Researcher: The target is a DUF1064 domain-containing protein from Pseudomonas, possibly just one domain of it: MEYQRYLNLKLMLRAGEITDLQRQVPYELTAGGIHICTYVADFVYKKQDVTVVEDVKGFRTPEYRLKRRLMRDILGIEILETGRVRKPKKASP

The starting design is a 91-residue minibinder: MSEKEEEEIKELEESIESEEEEKALTLLLAYSYVLVQAKKMKSPKKKRRRIRQALRGLKKLRRKIRKTKNRKLNSEIDRVIRKAERMLRAV

Computed backbone of the complex, before any changes:
């Protein structure tokens, strides 16, 4: 899923819909003066002058959920989660 | 690693009523994570250093929110402090 998303993002880059596409971008998370952990974002890019930090998830571990919380609370960054799709199904009602 | 811990975290989250308590919960979860990772470390010296870092942060946090009315949060911080102290002795 990450590779497919990367190909899609490269197409958007060529079309000028995003800029500054980066992969595997580390964010150091420090709290109370000590290093807690490092979060590595799958992609970082700019869209309409807004920085997007993206994570392609097939599953959310407790570890990821903590890092997501720390990104929000410490750095003020909301992670865009892509690639996660509930089991499709369903027909209509 | 534990559906019990996830449930306890949810109960703590539901008890949070202020921005100060929210920040405290974030710190508690961060230091708890450090302890979980330290438990996996093989080097006794690095393990002790990491546990001490978390313990110092937890004690500072405990002093900072001592007057809060949130008994669940205070009790959980105390529990994690005791856990960290036990871990340090066992290294």
């Amino acid at each position: 899923m990450e590779y497919q998303r990367y190909l899609n993002l490269k197409l958007m880059l060529r079309a000028g819909e995003i800029t500054d596409l980066q992969r595997q971008v580390p964010y150091e998370l420090t709290a109370g003066g000590i290093h807690i952990c490092t979060y590595v974002a799958d992609f970082v890019y700019k869209k309409q002058d807004v920085t997007v930090v993206e994570d392609v998830k097939g599953f959310r571990t407790p570890e990821y959920r903590l890092k997501r919380r720390l990104m929000r609370d410490i750095l003020g960054i909301e992670i865009l989660e892509t690639g996660r799709v509930r089991k499709p199904k369903k027909a209509s009602p | 690693m534990s559906e019990k811990e996830e449930e306890e975290i949810k109960e703590l989250e539901e008890s949070i009523e202020s921005e100060e308590e929210e920040k405290a919960l974030t710190l508690l979860l961060a230091y708890s994570y450090v302890l979980v990772q330290a438990k996996k470390m093989k080097s006794p010296k690095k393990k002790r250093r990491r546990i001490r870092q978390a313990l110092r942060g937890l004690k500072k946090l405990r002093r900072k929110i001592r007057k809060t009315k949130n008994r669940k949060l205070n009790s959980e911080i105390d529990r994690v402090i005791r856990k960290a102290e036990r871990m340090l002795r066992a290294v």

Where do they meet?

Modeller: The target offers a largely nonpolar strand patch, with A31, I34, H35, I36 and C37 around the loop residue G32, and a helical face with P62, E63, R65, L66, R69, L70, R72 and D73. The binder's second helix spans both, with its first and third helices on the flanks. All structures and outcomes here are computed, and none is measured in an assay.

Researcher: Binder A30 rests on target I36, and binder Y31 on target I34 and I36. Rate A30L+Y31W as a change to binding.

Modeller: Neutral, by prediction, so the start remains the running best. L30 reaches target A31, I36 and L70, while W31 trades target I34 for A31. Both suit a nonpolar surface, but the added bulk brings no net benefit.

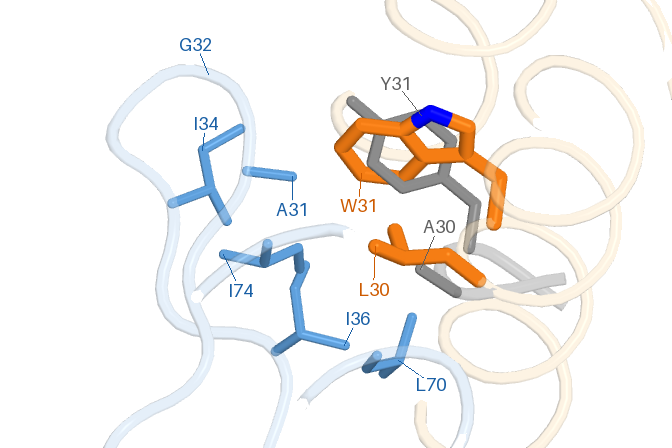
A30L+Y31W near target A31, I34, I36 and L70, with old side chains gray, new ones orange and target residues blue. The close-ups each come from a single predicted structure, whose polar contacts are dashed; some don't hold up in repeat predictions, and the text doesn't count them.

Researcher: Binder E6 forms a salt bridge with target R65. Binder Y33 lies against target C37, E63 and L66, hydrogen-bonding to E63. Could E6D+Y33R give a tighter hold?

Modeller: No, the predicted hold stays similar. The shorter D6 loses the bridge. R33 pairs with target E63, keeps L66 and hydrogen-bonds to the I36 backbone. Arginine's long stem and polar tip may substitute for tyrosine's ring and hydroxyl.

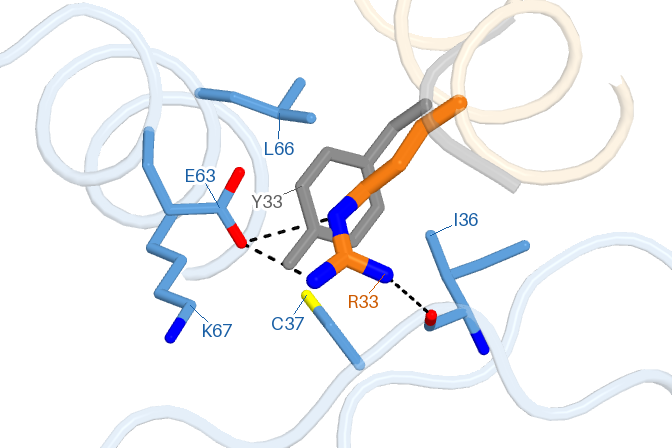
Y33R with target I36, C37, E63 and L66.

Researcher: Does E6P+Y31I, replacing the binder's bridge to target R65 and its ring on target I34 and I36, improve complementarity?

Modeller: No, modelled binding is essentially unchanged. P6 only grazes target R65, and I31 keeps I34. Binder L27 and A30 pick up target G32 and L70, respectively, which may offset the lost ring.

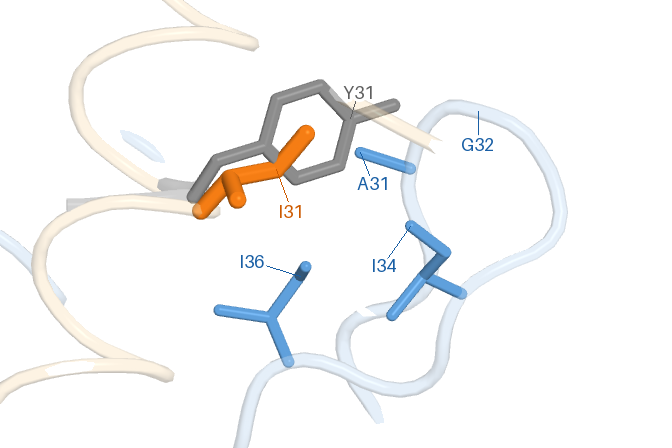
Y31I with target A31, G32, I34 and I36.

Researcher: Binder E6 pairs with target R65, and binder A54 brushes target I34. Would E6P+A54S be a gain or a loss?

Modeller: Neither is predicted. P6 has no lasting contact, and S54 brushes target I34 much as alanine does. The R65 bridge has now gone repeatedly without a net cost, so it seems dispensable.

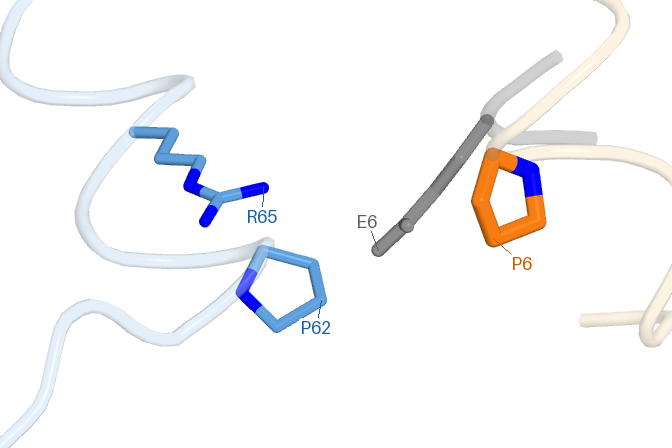
E6P with target P62 and R65.

Researcher: Binder L29 leans on target R69, and binder A30 on target I36. Is the L29I+A30Y variant a weaker or stronger partner?

Modeller: Far weaker, the prediction says, and no reliable bound arrangement emerges. Tyrosine may be too large for position 30, or the β-branched isoleucine may sit poorly in the helix. The two effects cannot be separated.

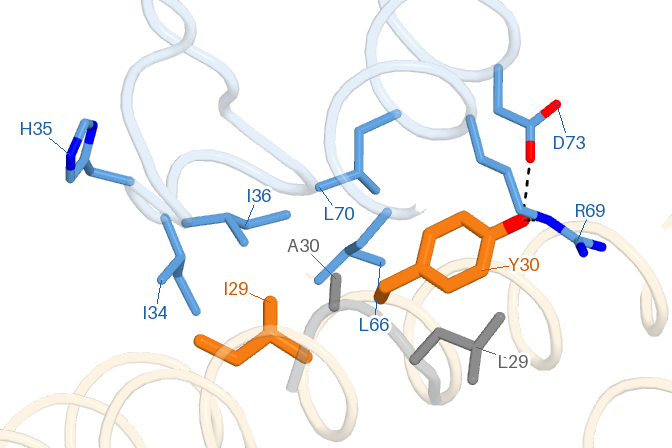
L29I+A30Y with target I36, L66, R69 and L70.

Researcher: Binder E22 skims target R69, and binder A24 has no steady contact. True or false: relative to the running best, E22D+A24L would favor binding.

Modeller: True in the model, and this becomes the running best. D22 forms salt bridges with target R69 and R72 and a backbone hydrogen bond to R69, despite the like-charged target D73 nearby. Binder T26 gains target L70, although binder L27 and L29 lose packing. The shorter acid plausibly fits the arginines better, but L24, still off the interface, could contribute through the fold.

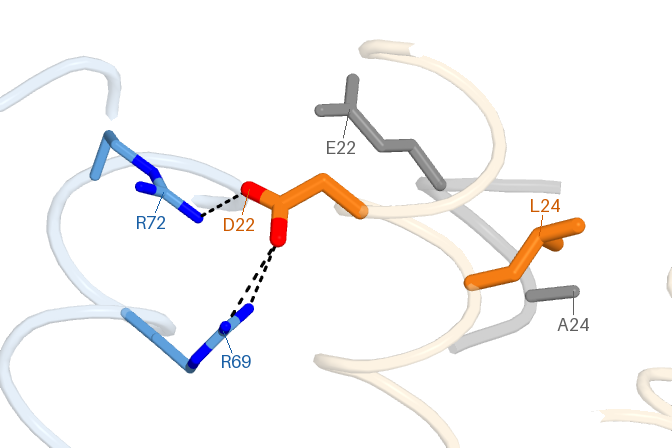
E22D+A24L with target R69 and R72.

Researcher: Besides D22 holding those arginines, binder T26 hydrogen-bonds to target R69 and D73 and packs against both and L70. How would you rate D22W+T26I?

Modeller: Very harmful, the model suggests. W22 and I26 merely rest against target R69, and the salt bridges and hydrogen bonds of both positions vanish. This charged patch probably needs polar partners, which nonpolar bulk cannot replace.

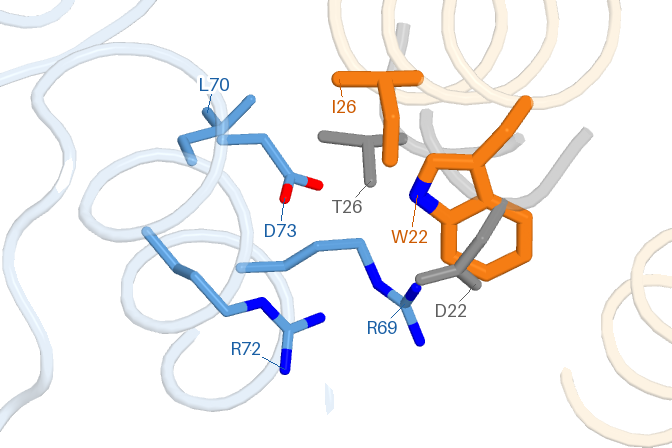
D22W+T26I with target R69, L70, R72 and D73.

Researcher: Binder A30 touches target I36, and binder Y33 covers target C37, E63 and L66. Could A30R+Y33N tighten the hold?

Modeller: No, a much looser hold is expected, with no trustworthy pose. Arginine would bring charge into nonpolar surroundings, and asparagine is probably too short to span what tyrosine or arginine can at 33. Either could be responsible.

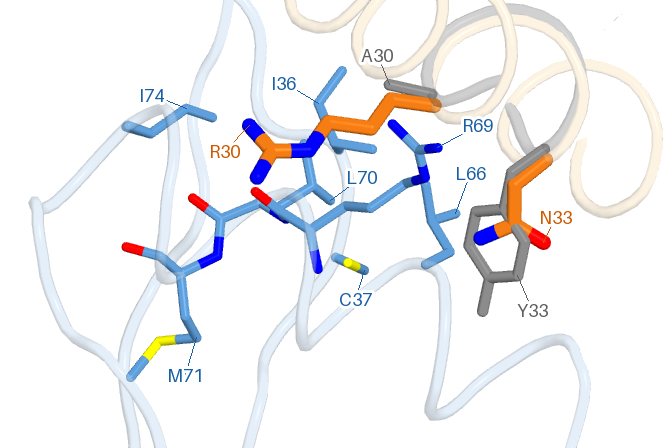
A30R+Y33N, laid onto the earlier design's pose, with target I36, C37, L66 and L70.

Researcher: Binder L29 now only grazes target L66 and R69, while binder Y31 sits on target I34 and I36. Does L29V+Y31H improve the fit?

Modeller: No, predicted binding worsens sharply. V29 does contact target L66, but H31 scarcely reaches I34 and leaves I36. A more polar ring likely covers these isoleucines poorly. Still, both designs with a β-branched residue at 29 fare badly, so valine may share the blame.

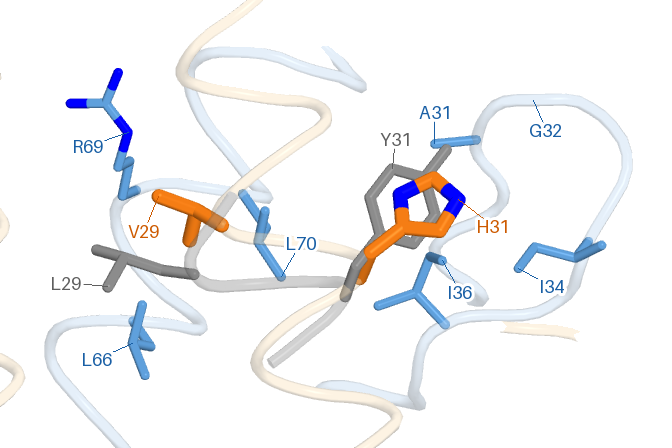
L29V+Y31H with target I34, I36, L66 and R69.

Researcher: Binder M1 rests on target P62, and binder A54 lightly touches target I34. Is M1F+A54E a gain or a loss?

Modeller: A predicted loss. F1 keeps target P62, and E54 presses on target I34 while binder Y31 loses its contact there. Serine is tolerated at 54, so the longer, charged glutamate may be intruding on the nonpolar patch, though F1 cannot be cleared.

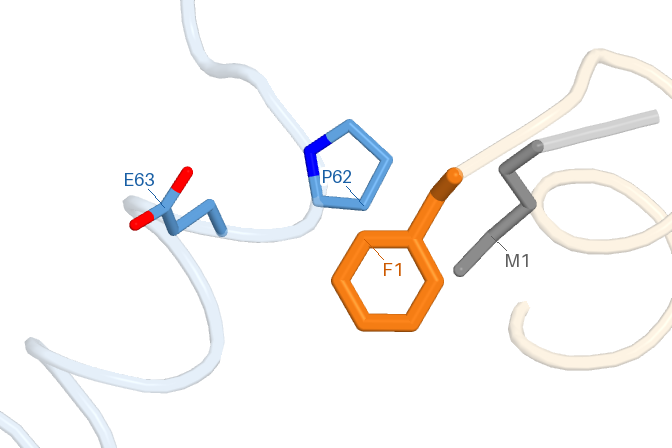
M1F with target P62 and E63.

Researcher: Binder I9 makes no steady contact, and binder A30 sits on target I36. Does I9V+A30G make a weaker or stronger partner?

Modeller: Stronger, it appears from the model, and it becomes the running best. G30 only brushes target I36, L66 and L70, but binder Y31 gains packing on target A31 and a hydrogen bond to its backbone. Removing the methyl group may let the helix settle closer. V9 stays off the interface, and its share is unknown.

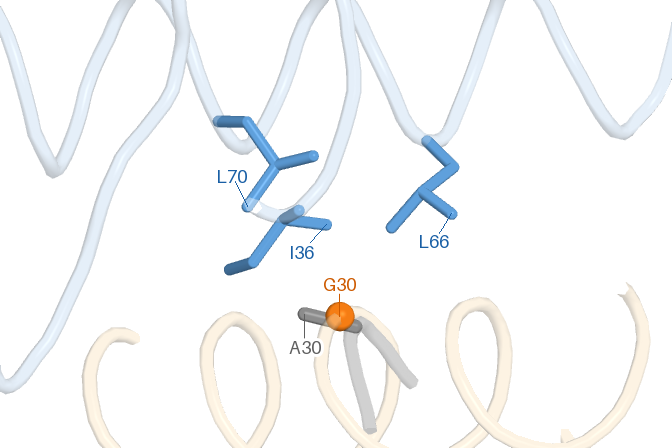
A30G with target I36, L66 and L70.

Researcher: Binder T26 engages target R69, L70 and D73, and binder G57 just reaches target I34. True or false: T26H+G57I would favor binding.

Modeller: False; it is predicted to disfavor binding strongly. I57 adds packing on target G32 and I34. H26 keeps the hydrogen bond to target D73 but loses L70 and the bond to R69, and binder D22 and L25 also let go of R69. The larger ring may disrupt that cluster, or I57 may shift the binder.

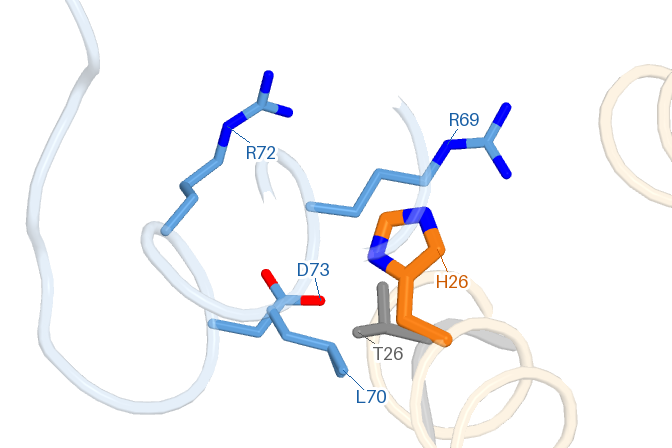
T26H with target R69, L70, R72 and D73.

Researcher: Binder E13 and D22 both form salt bridges with target R69, and D22 with R72 too. Rate E13R+D22N.

Modeller: Most likely neutral, according to the model. R13 puts a like charge near target R69, while N22 keeps the backbone hydrogen bond and adds another to R69. Binder L27 gains target I74, and binder L29 regains R69. With that support, hydrogen bonding at 22 can apparently stand in for charge.

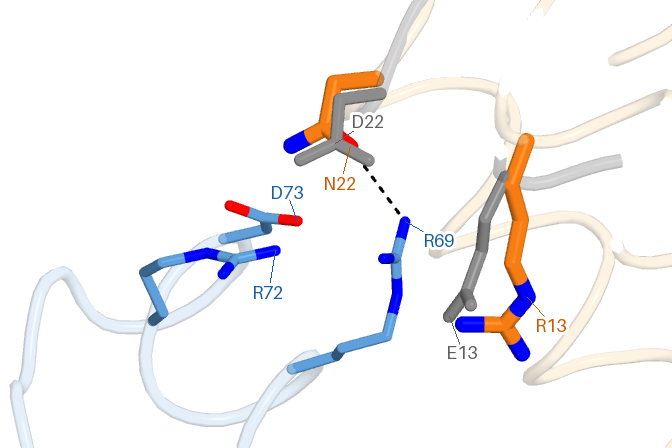
E13R+D22N with target R69, R72 and D73.

Researcher: Binder L25 lies against target R69, and binder G30 skims target I36, L66 and L70. Could L25H+G30L give a tighter hold?

Modeller: No, the predicted hold is far looser, and no dependable pose is found. Leucine at 30 is tolerated in the starting design alongside W31, so size alone is no explanation. The present interface may have less room, or histidine may be a poor neighbor for target R69.

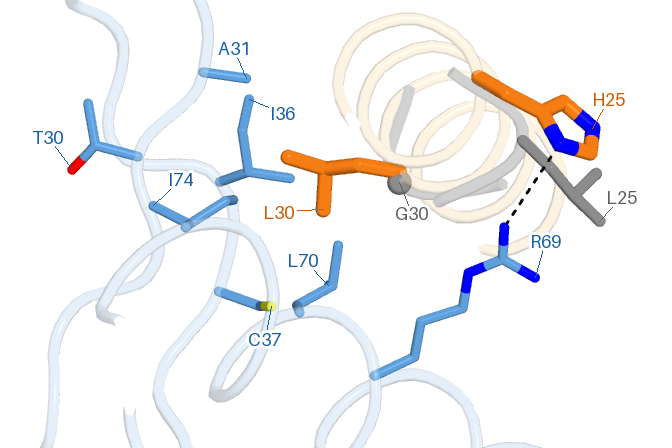
L25H+G30L with target A31, I36, R69 and L70.

Researcher: Binder E13 pairs with target R69. Binder Y31 covers target A31, I34 and I36 and bonds to the A31 backbone. Does E13K+Y31V improve complementarity?

Modeller: No, computed binding is much worse. K13 brings a like charge near target R69, and V31 makes no lasting contact. Since arginine at 13 is tolerated, valine is the likelier cause. It seems too short for a patch that isoleucine still reaches.

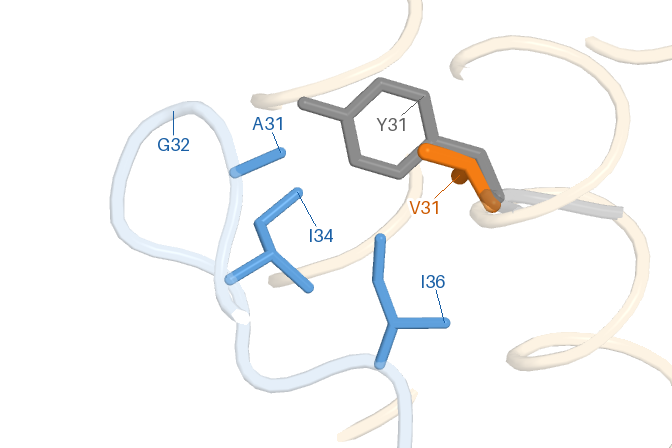
Y31V with target A31, G32, I34 and I36.

Researcher: Binder L25 touches target R69, and binder Q53 touches target I34. Would L25V+Q53S be a gain or a loss?

Modeller: Neither, in the prediction. V25 only grazes target R69, and S53 still meets I34. Neither position seems to need its full length.

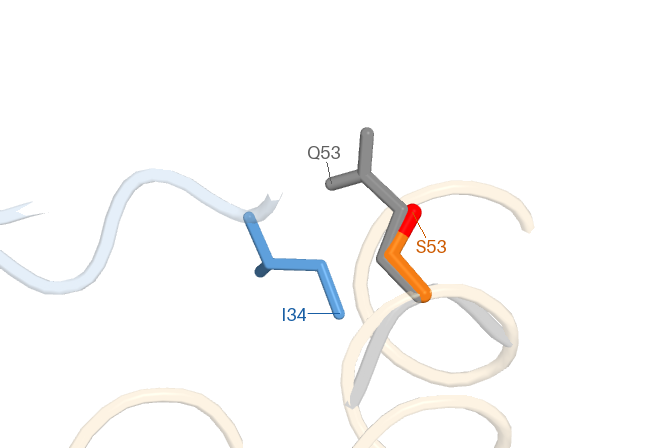
Q53S with target I34, the old binder laid onto the new pose.

Researcher: With binder E13 bridging to target R69 and binder Y31 on target A31, I34 and I36, is E13M+Y31F a weaker or stronger partner?

Modeller: Apparently neither, as modelled. M13 loses steady contact. F31 packs on the same residues without the hydrogen bond, while binder R50 and K60 gain bonds to the backbone of target I36 and G32, respectively. Nonpolar coverage probably matters more at 31 than the hydroxyl.

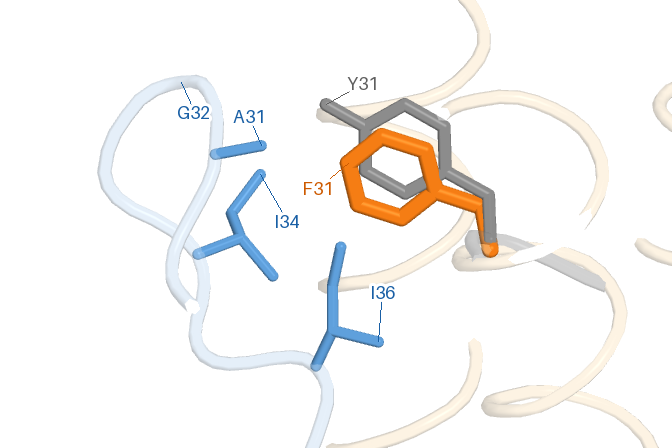
Y31F with target A31, G32, I34 and I36.

Researcher: Which design is best overall?

Modeller: The one carrying I9V+E22D+A24L+A30G, predicted to bind better than the start through a confidently modelled interface: MSEKEEEEVKELEESIESEEEDKLLTLLLGYSYVLVQAKKMKSPKKKRRRIRQALRGLKKLRRKIRKTKNRKLNSEIDRVIRKAERMLRAV

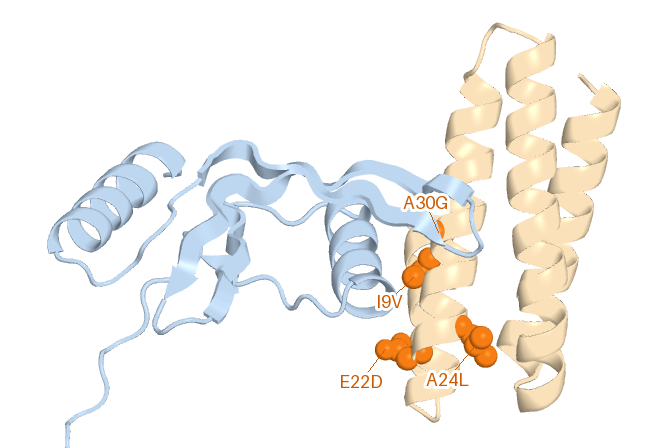
The whole final complex, target pale blue and binder pale orange, with side chains that differ from the start as orange spheres.

Researcher: What does this target want from a binder?

Modeller: The predictions favor an interface carried by the binder's second helix, though paired substitutions make each assignment an inference. Facing target R69, R72 and D73, they favor short polar side chains: aspartate or asparagine at binder 22 and threonine at 26. Facing target A31, I34 and I36, binder 31 does well with a sizable hydrophobic residue, whether tyrosine, phenylalanine, tryptophan or isoleucine. Binder 33 suits tyrosine or arginine, long enough to cover target L66 and bond to E63. The best design has glycine at 30 and keeps leucine at 29, while the salt bridges from binder 6 and 13 look optional.

The predictions argue against bulk at binder 22 and 26, histidine at 25, β-branching at 29, tyrosine or arginine at 30, valine or histidine at 31, asparagine at 33 and glutamate at 54. Extra contacts alone are no guide, since the favored designs match polar groups to the target's charged helix and nonpolar ones to its strands.